# Editing an antibody Fv against ThiS

The site on the bacterial thiamine biosynthesis protein ThiS posed a problem of mixed chemistry. Greasy strand side chains lay beside charged and polar groups on loops and a helix, so a binder had to cover the former without burying the latter unpaired. Structures and binding effects were all computed, by scoring modelled interfaces, and none was measured.

Target sequence: METVSVNGNIIEWTEGMTVRDVLNVMKYTFKLLIVDVNGEHVKRDQYDTYKVPKNSEVNVIHLMSGG

Starting Fv: VH: EVQLVQSGAEVKKPGASVKVSCKASGFNVDNFLAHWVRQRPGQGLEWIGWILLEDGMTMFDPKFQGKARITVDASISTAYLELSRLRSDDTAVYYCSRGFLHYWGQGTLVTVSS VL: AVVMTQTPLSLPVTLGQPASISCKSSQSVYDAFGNINLNWFQQRPGQSPKRLIYLVSNRASGVPDRFSGSGSGTDFTLKISRVEAEDLGVYYCWQVLGGLFTFGQGTKLEIK

Here is the predicted structure of the unmutated complex.
Amino acid sequence: METVSVNGNIIEWTEGMTVRDVLNVMKYTFKLLIVDVNGEHVKRDQYDTYKVPKNSEVNVIHLMSGG
Amino acid sequence: EVQLVQSGAEVKKPGASVKVSCKASGFNVDNFLAHWVRQRPGQGLEWIGWILLEDGMTMFDPKFQGKARITVDASISTAYLELSRLRSDDTAVYYCSRGFLHYWGQGTLVTVSS
Amino acid sequence: AVVMTQTPLSLPVTLGQPASISCKSSQSVYDAFGNINLNWFQQRPGQSPKRLIYLVSNRASGVPDRFSGSGSGTDFTLKISRVEAEDLGVYYCWQVLGGLFTFGQGTKLEIK
């Protein structure tokens, strides 16, 4: 079974998996996110089309949380 | 190959401004989060801020609000840091970085002296 | 704003001995997702910083297993099980919360 890491959480990878799919699996519903895949920023309009490689490190931050 | 290459060293007088550049190669030119970080002599790292190419959104450490300006020229994959009203304690190496601080430039020495 | 405080600021060690560096945050650093984005850099003399540990305890690619990170809440630790000469440099903890990145002051590891 192949995986991706999302903020350190391991999820199953499937062929063709997009950033949108990752966000859905993680239930990340916030509007203002920054998404990074292996050091590359993924724009909000690319979430539905950017295909996440297997074994990727995906980082997601929320801009509106008490930070 | 992923590389961040910064402009050369600068010498400035107090009160002047400086603009440092950071050109990326090996990245998607339409997709980057660019940071600036400084390191004063003998001191630690200080995060300045970032810019998203996507919409030009910036965020800064409060210490640099109104002091630093970050811009981008997407056509040449280059981010810029501009610092105004320079003082001697702005003497530092200024680094650019991409991602969540995954990739780093070589640093640019800015010296501010009379 | 979150303040990251490292101790000690200077750590002289003997080669082959363990080293431990503390990093404390001024407030809880759990994000809106319930995760802690707490990380460590290594900066060797004359070089740019490098990723060492990400998300508290994950070693970056190419980092030897003698490095480990741990912690929760506000208290975090970087450990080196056996210090080697190549470990000379400065170690920084850092975190991101709400899009704001903050660094500890750094700990200079000095080979005795």

Numbering runs sequentially along each chain. Binder residues carry HC (heavy chain) or LC (light chain), and unprefixed residues belong to the target.

In the starting model, CDR-H1 and CDR-H2 faced H41, K43, R44 and Q46, while CDR-H3 lay over the strands at I34, D36, N59 and I61. LC F33 sat among Y28, F30, L33 and V60 to H62. Each mutant was made from the incumbent, the best design so far, and compared with it.

## HC N31S

HC N31, in CDR-H1, rested against K43 and hydrogen-bonded to Q46. Serine was predicted to strengthen binding, and this mutant became the incumbent. HC S31 kept the K43 contact and hydrogen-bonded to H41, which HC E54 now merely lay against. HC D30 gained a salt bridge to K43 and a hydrogen bond to Q46. The short hydroxyl side chain probably suited H41 while leaving its neighbour room.

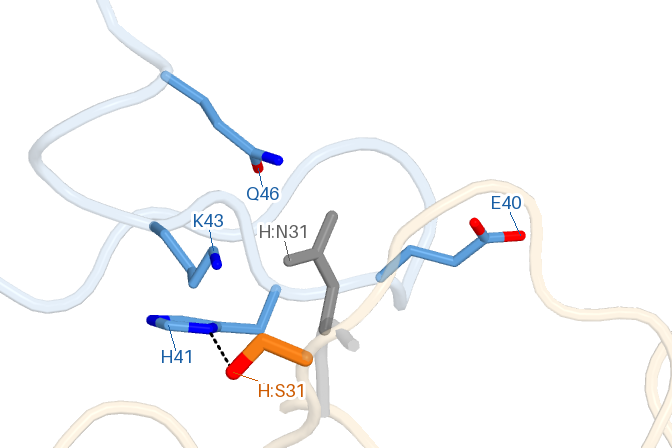
HC N31S with target E40, H41, K43 and Q46, showing the old side chain in gray, the new one in orange and target residues in blue. Each close-up shows one of several predicted models, with close polar atoms joined by dashes; the text counts only contacts that most of the models share.

## HC D55S

HC D55, in CDR-H2, formed a salt bridge with R44. With serine there, predicted binding was essentially unchanged, and the incumbent stayed. HC S55 made no lasting contact, and HC E54 also lost its salt bridge to R44. These charge pairs apparently contributed little, perhaps because water competed for them.

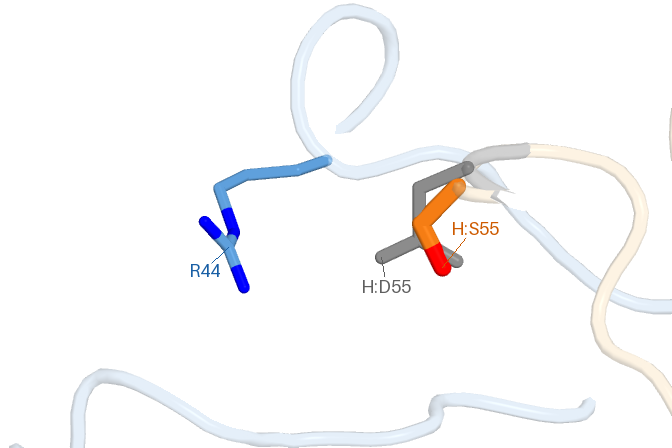
HC D55S with target R44.

## LC F33V

LC F33, in CDR-L1, nestled among Y28, F30, L33, V60, I61 and H62. The valine mutant was level with the incumbent by the score and was not kept. LC V33 reached only Y28 and H62, while LC F101 gained contact with I61. That may have compensated, or the ring may have mattered less than its broad footprint suggested.

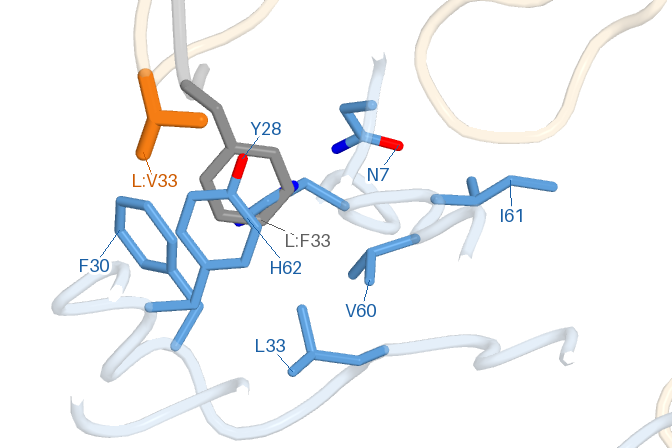
LC F33V with target Y28, F30, L33, V60, I61 and H62.

## HC F32Y + HC L52Y + HC H102Y + LC N35Q

HC F32 grazed H41, HC L52 lay against I34 and H41, and HC H102 covered G39. LC N35 touched N7 and hydrogen-bonded to N9 and Y28. The mutant was predicted to bind far worse and was discarded. It had no reliable placement on the target, so contacts offered no explanation. Every edit added bulk, but none could be blamed individually.

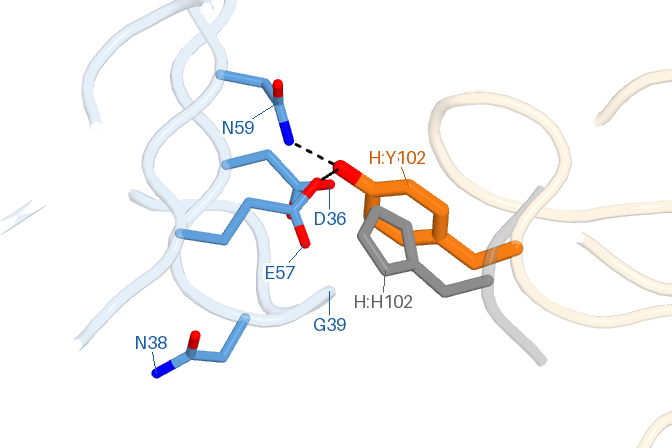
HC H102Y with target D36, N38, G39, E57 and N59.

## HC S31L

HC S31 hydrogen-bonded to H41 and touched K43. Leucine had a strongly negative predicted effect, and serine stayed. HC L31 found no stable partner, HC D30 lost K43 and Q46, and HC L33 left I34. A larger, nonpolar side chain could not replace the hydrogen bond and probably pushed the loop off this polar patch.

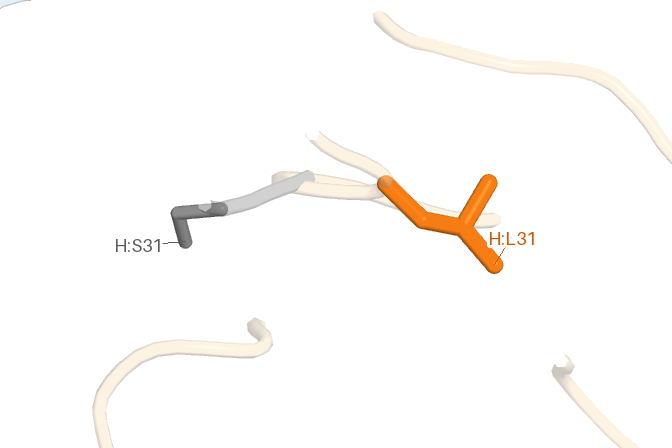
HC S31L, with the old binder superposed on the new pose and no target residue close enough to draw.

## HC V29R + HC L52F + LC N35I + LC G98A

HC V29 touched E40 and Y50, and HC L52 touched I34 and H41. LC N35 contacted N7, N9 and Y28, while LC G98 skimmed H62, L63 and M64. The combination was far inferior by the score and was dropped. Its binding position was too uncertain to interpret. It shared an aromatic at HC 52 and the loss of LC N35 with the earlier combination, but neither change was isolated.

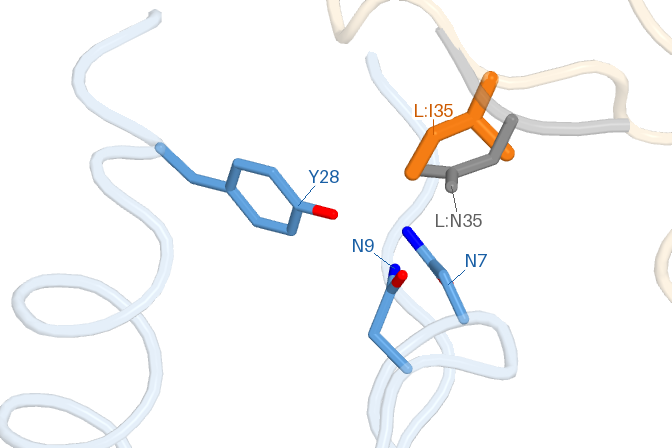
LC N35I with target N7, N9 and Y28.

## HC N28K

HC N28, in CDR-H1, lay against E40 and hydrogen-bonded to it through its own backbone. Lysine made no appreciable difference to predicted binding and was not retained. HC K28 preserved both interactions, and HC V29 added a backbone hydrogen bond to E40. No salt bridge formed, suggesting that the main chain did much of the work here.

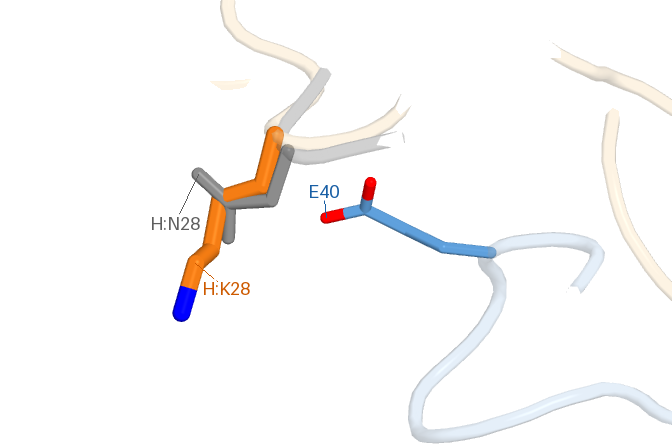
HC N28K with target E40.

## HC V29I + HC L52W + LC F33I + LC G98F

HC V29 met E40 and Y50, and HC L52 met I34 and H41. LC F33 occupied the patch around F30 and I61, and LC G98 lay at the fringe of H62 to M64. These edits were predicted to weaken binding severely, and none was kept. Again no dependable pose emerged. The recurring aromatic at HC 52 suggested crowding near I34 and H41, although the other edits could equally have been responsible.

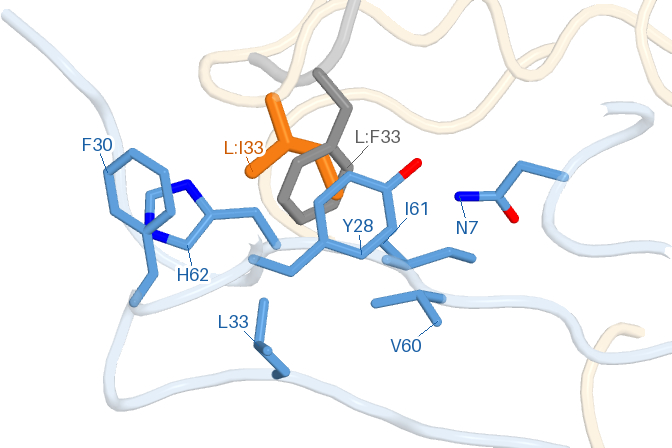
LC F33I with target Y28, F30, L33, V60, I61 and H62.

## HC S31D

HC S31 engaged H41 through its hydrogen bond and rested on K43. The aspartate mutant was predicted to bind much worse and was rejected. HC D31 touched K43 without forming a salt bridge and lost H41. HC D30 also released Q46, and HC L52 left I34. Polarity alone seemed insufficient: a carboxylate cannot normally donate a hydrogen bond and may have repelled the adjacent HC D30.

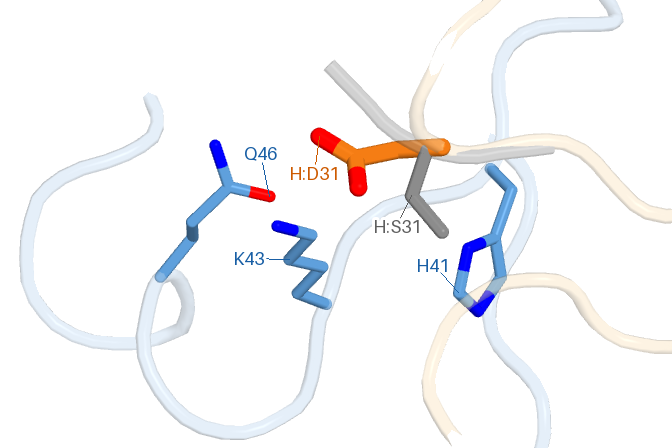
HC S31D with target H41, K43 and Q46.

## HC F27D + HC D30G + HC R98P + HC G99L

HC F27 brushed E40, and HC D30 paired with K43 and Q46. In CDR-H3, HC R98 and HC G99 lightly touched G39, the latter also D36. The predicted effect was strongly negative, and the incumbent stood. HC L99 reached I34 and HC P98 still grazed G39, but HC D27 and HC G30 held nothing. HC L52 lost I34, HC E54 lost H41, and HC Y103 lost its hydrogen bond to the N38 backbone. Swapping glycines and proline in or out may have reshaped both loops.

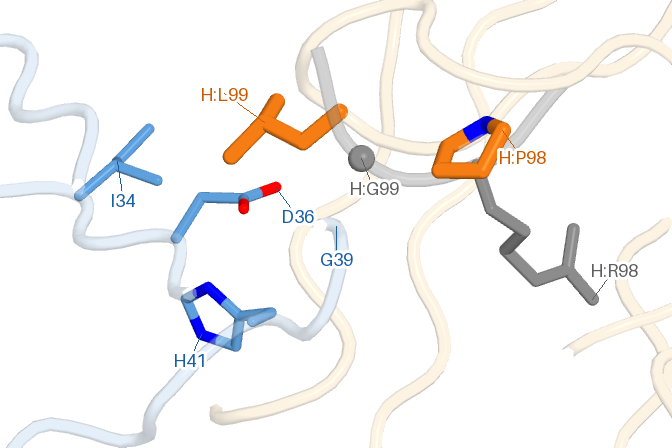
HC G99L + HC R98P with target I34, D36, G39 and H41.

## HC G99Y

HC G99 made only glancing contact with D36 and G39. Tyrosine was far inferior by the score, so glycine remained. HC Y99 pressed against I34, D36 and H41, and the pose shifted. HC M59 gained M64, but HC W50 and HC L52 lost I34 and HC D30 lost Q46. The ring probably acted as a wedge where glycine had allowed a close approach.

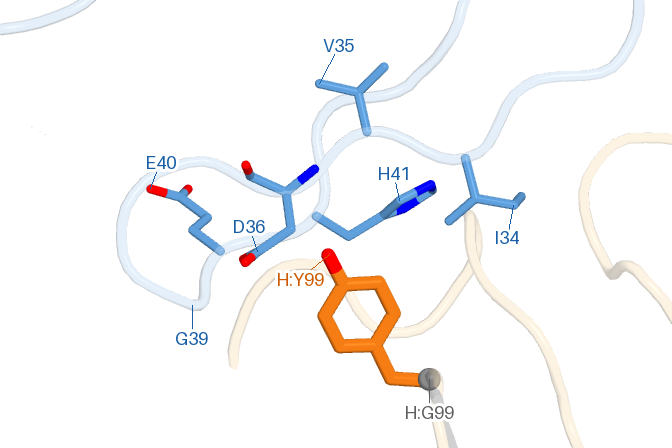
HC G99Y with target I34, D36, G39 and H41, the old binder superposed on the new pose.

## HC D30S + HC S31W + LC F33L + LC Y54L

HC D30 and HC S31 together held H41, K43 and Q46. LC F33 covered the patch around F30, and the framework residue LC Y54 leaned on E57. The mutant was predicted to bind far worse and was set aside. LC L33 kept the phenylalanine's partners, but HC S30 only grazed K43 and LC L54 only grazed E57. HC W31 lay on K43 and Q46 without bonding to H41, and HC L33, HC E54 and HC Y103 lost packing. Tryptophan was a plausible but unproven culprit, given the result with leucine at HC 31.

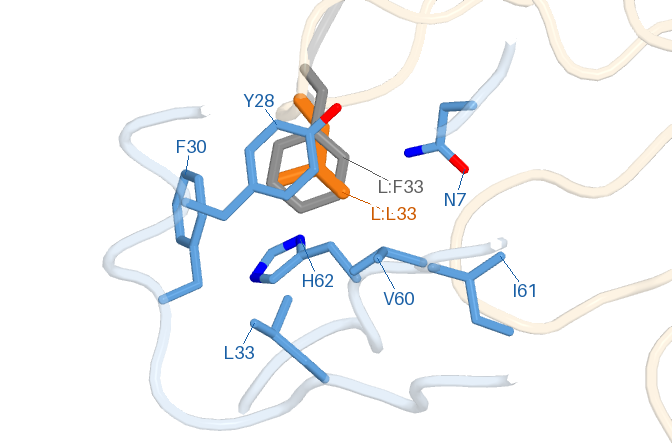
LC F33L with target Y28, F30, L33, V60, I61 and H62.

## HC G26K + HC N28P + HC E54D + HC D55T

HC G26 had no regular partner, and HC N28 bonded to E40 through its backbone. HC E54 spanned H41, K43 and R44, hydrogen-bonding to the R44 backbone and, like HC D55, pairing with its charge. The set was predicted to weaken binding greatly and was not adopted. Of the new residues, only HC D54 kept a contact, with K43, and the hydrogen bonds from HC D30 and HC S31 disappeared. Proline lacks a backbone NH and aspartate has less reach than glutamate, so either could have contributed.

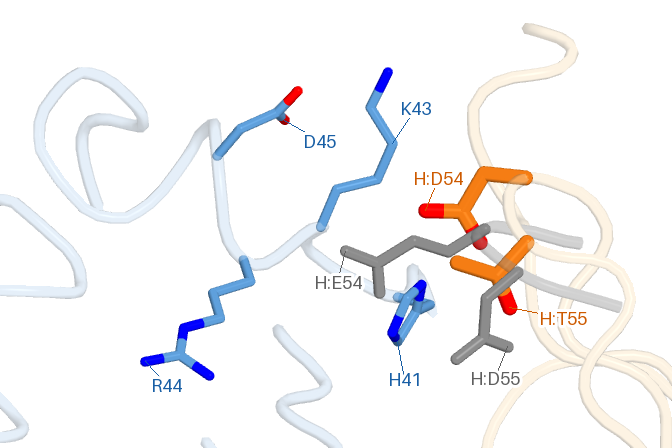
HC E54D + HC D55T with target H41, K43, R44 and D45.

## HC F100I

HC F100, in CDR-H3, lay across I34, D36, N59 and I61. Isoleucine was superior by the score, and this mutant became the incumbent. HC I100 kept D36, N59 and I61 but gave up I34, as did HC L52, while LC F33 lost I61. The contacts did not explain the gain, although a compact branched side chain may have fitted the strands more easily.

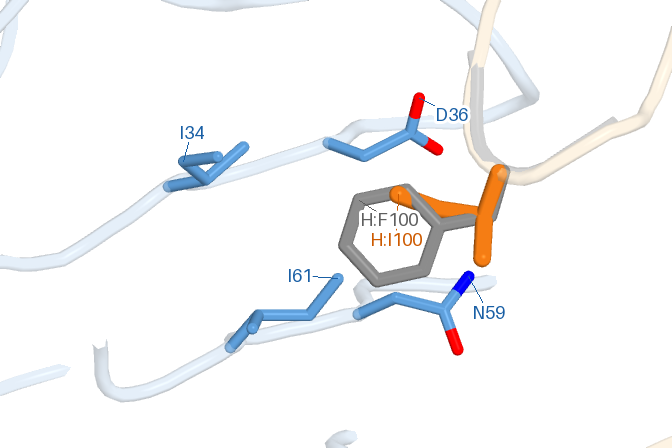
HC F100I with target I34, D36, N59 and I61.

## HC D30E

HC D30 formed a salt bridge with K43 and a hydrogen bond with Q46. Glutamate had a negligible predicted effect, and aspartate was retained. HC E30 held neither partner, but HC N28 gained a hydrogen bond and packing with E40. The aspartate's interactions were apparently dispensable, or were offset by the closer contact with E40.

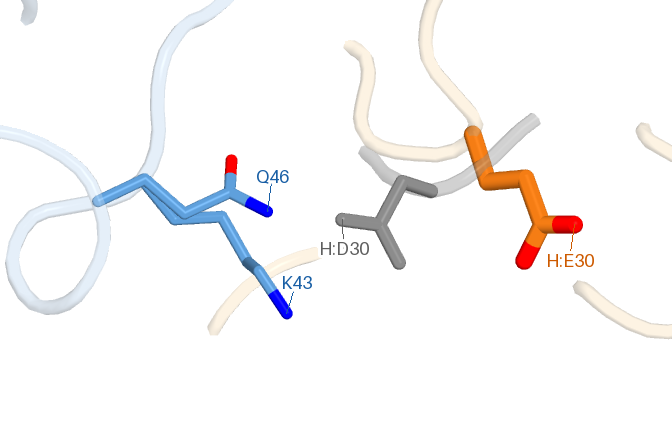
HC D30E with target K43 and Q46.

## HC N28T + HC V29N + HC H102Y + LC L97Y

In this incumbent, HC N28 only grazed E40 and HC H102 covered G39. HC V29 and the CDR-L3 residue LC L97 had no consistent partners. The mutant was predicted to bind better and became the incumbent.

HC T28 and HC N29 both made backbone hydrogen bonds to E40, and the threonine added a further hydrogen bond to it. HC N29 also bonded to Q46 and the H41 backbone and rested on Y50. HC Y102 covered N38 and G39, and LC Y97 reached S65. Elsewhere, HC I100 gained a backbone hydrogen bond to D36 and LC F33 regained I61, while HC E54 left H41. Small polar side chains plausibly suited the loop around E40, but credit could not be divided among the edits.

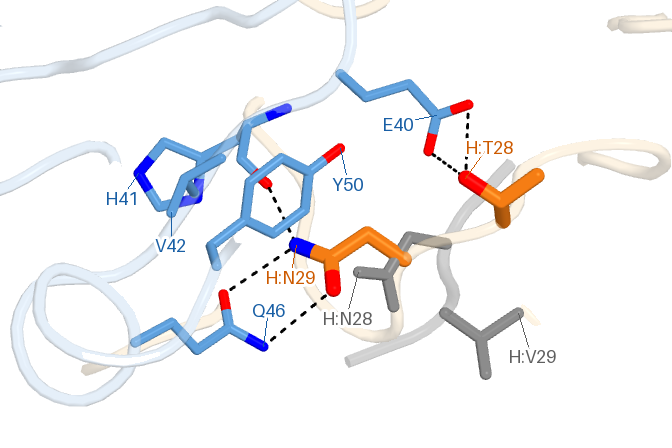
HC V29N + HC N28T with target E40, H41, V42, Q46 and Y50, the old binder superposed on the new pose.

## HC G99Y beside HC I100

HC G99, now next to isoleucine, still just touched D36 and G39. Tyrosine was predicted to weaken binding sharply and was rejected. The pose shifted again, this time placing HC Y99 against H41 and K43. HC W50 and HC M59 gained M64 and HC I100 gained I34, but HC F27 and HC T28 lost E40. The ring seemed to displace the binder in this background too.

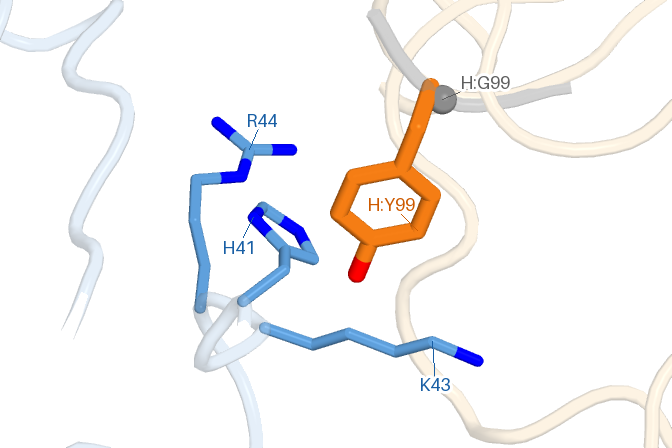
HC G99Y with target H41, K43 and R44, the old binder superposed on the new pose.

## The best design and the preferences of the site

The best design carried HC N28T + HC V29N + HC N31S + HC F100I + HC H102Y + LC L97Y. It was predicted to bind far better than the starting Fv, with a confidently modelled interface.

Final Fv: VH: EVQLVQSGAEVKKPGASVKVSCKASGFTNDSFLAHWVRQRPGQGLEWIGWILLEDGMTMFDPKFQGKARITVDASISTAYLELSRLRSDDTAVYYCSRGILYYWGQGTLVTVSS VL: AVVMTQTPLSLPVTLGQPASISCKSSQSVYDAFGNINLNWFQQRPGQSPKRLIYLVSNRASGVPDRFSGSGSGTDFTLKISRVEAEDLGVYYCWQVYGGLFTFGQGTKLEIK

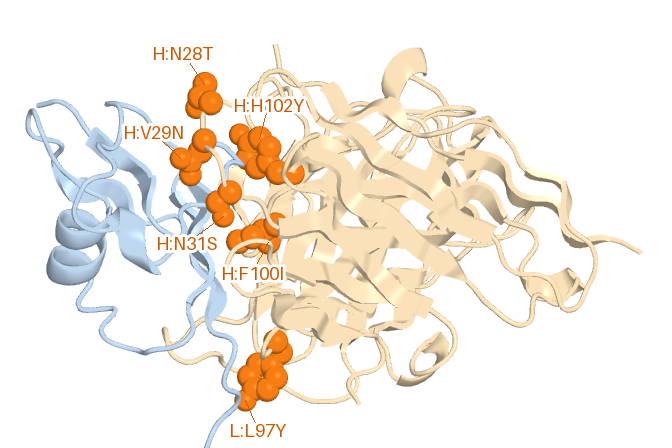
The final complex, with the target in pale blue, the binder in pale orange and side chains that differ from the start as orange spheres.

The predictions favored a close-fitting, polar CDR-H1 against E40, H41, K43 and Q46. The clearest preference was for a small, neutral hydrogen-bonding side chain at HC 31, where serine outperformed asparagine, leucine and aspartate. HC T28 and HC N29 extended this network, though they were favored only as part of a set with HC Y102 and LC Y97.

Over the strands, the predictions favored glycine at HC 99 and a compact hydrophobe at HC 100, facing D36, N59 and I61. HC L33 and HC W50 covered I34, HC W50 and HC M57 covered L63, and HC Y102 and HC Y103 lay along N38 and G39. LC F33 filled the patch around Y28 and F30, although valine scored similarly. Salt bridges from HC 30 and HC 55 could each be lost at little predicted cost.

The predictions argued most firmly against bulk at HC 99 and against greasy or acidic side chains at HC 31. On evidence from combinations alone, they also disfavored aromatics at HC 52 and proline at HC 28.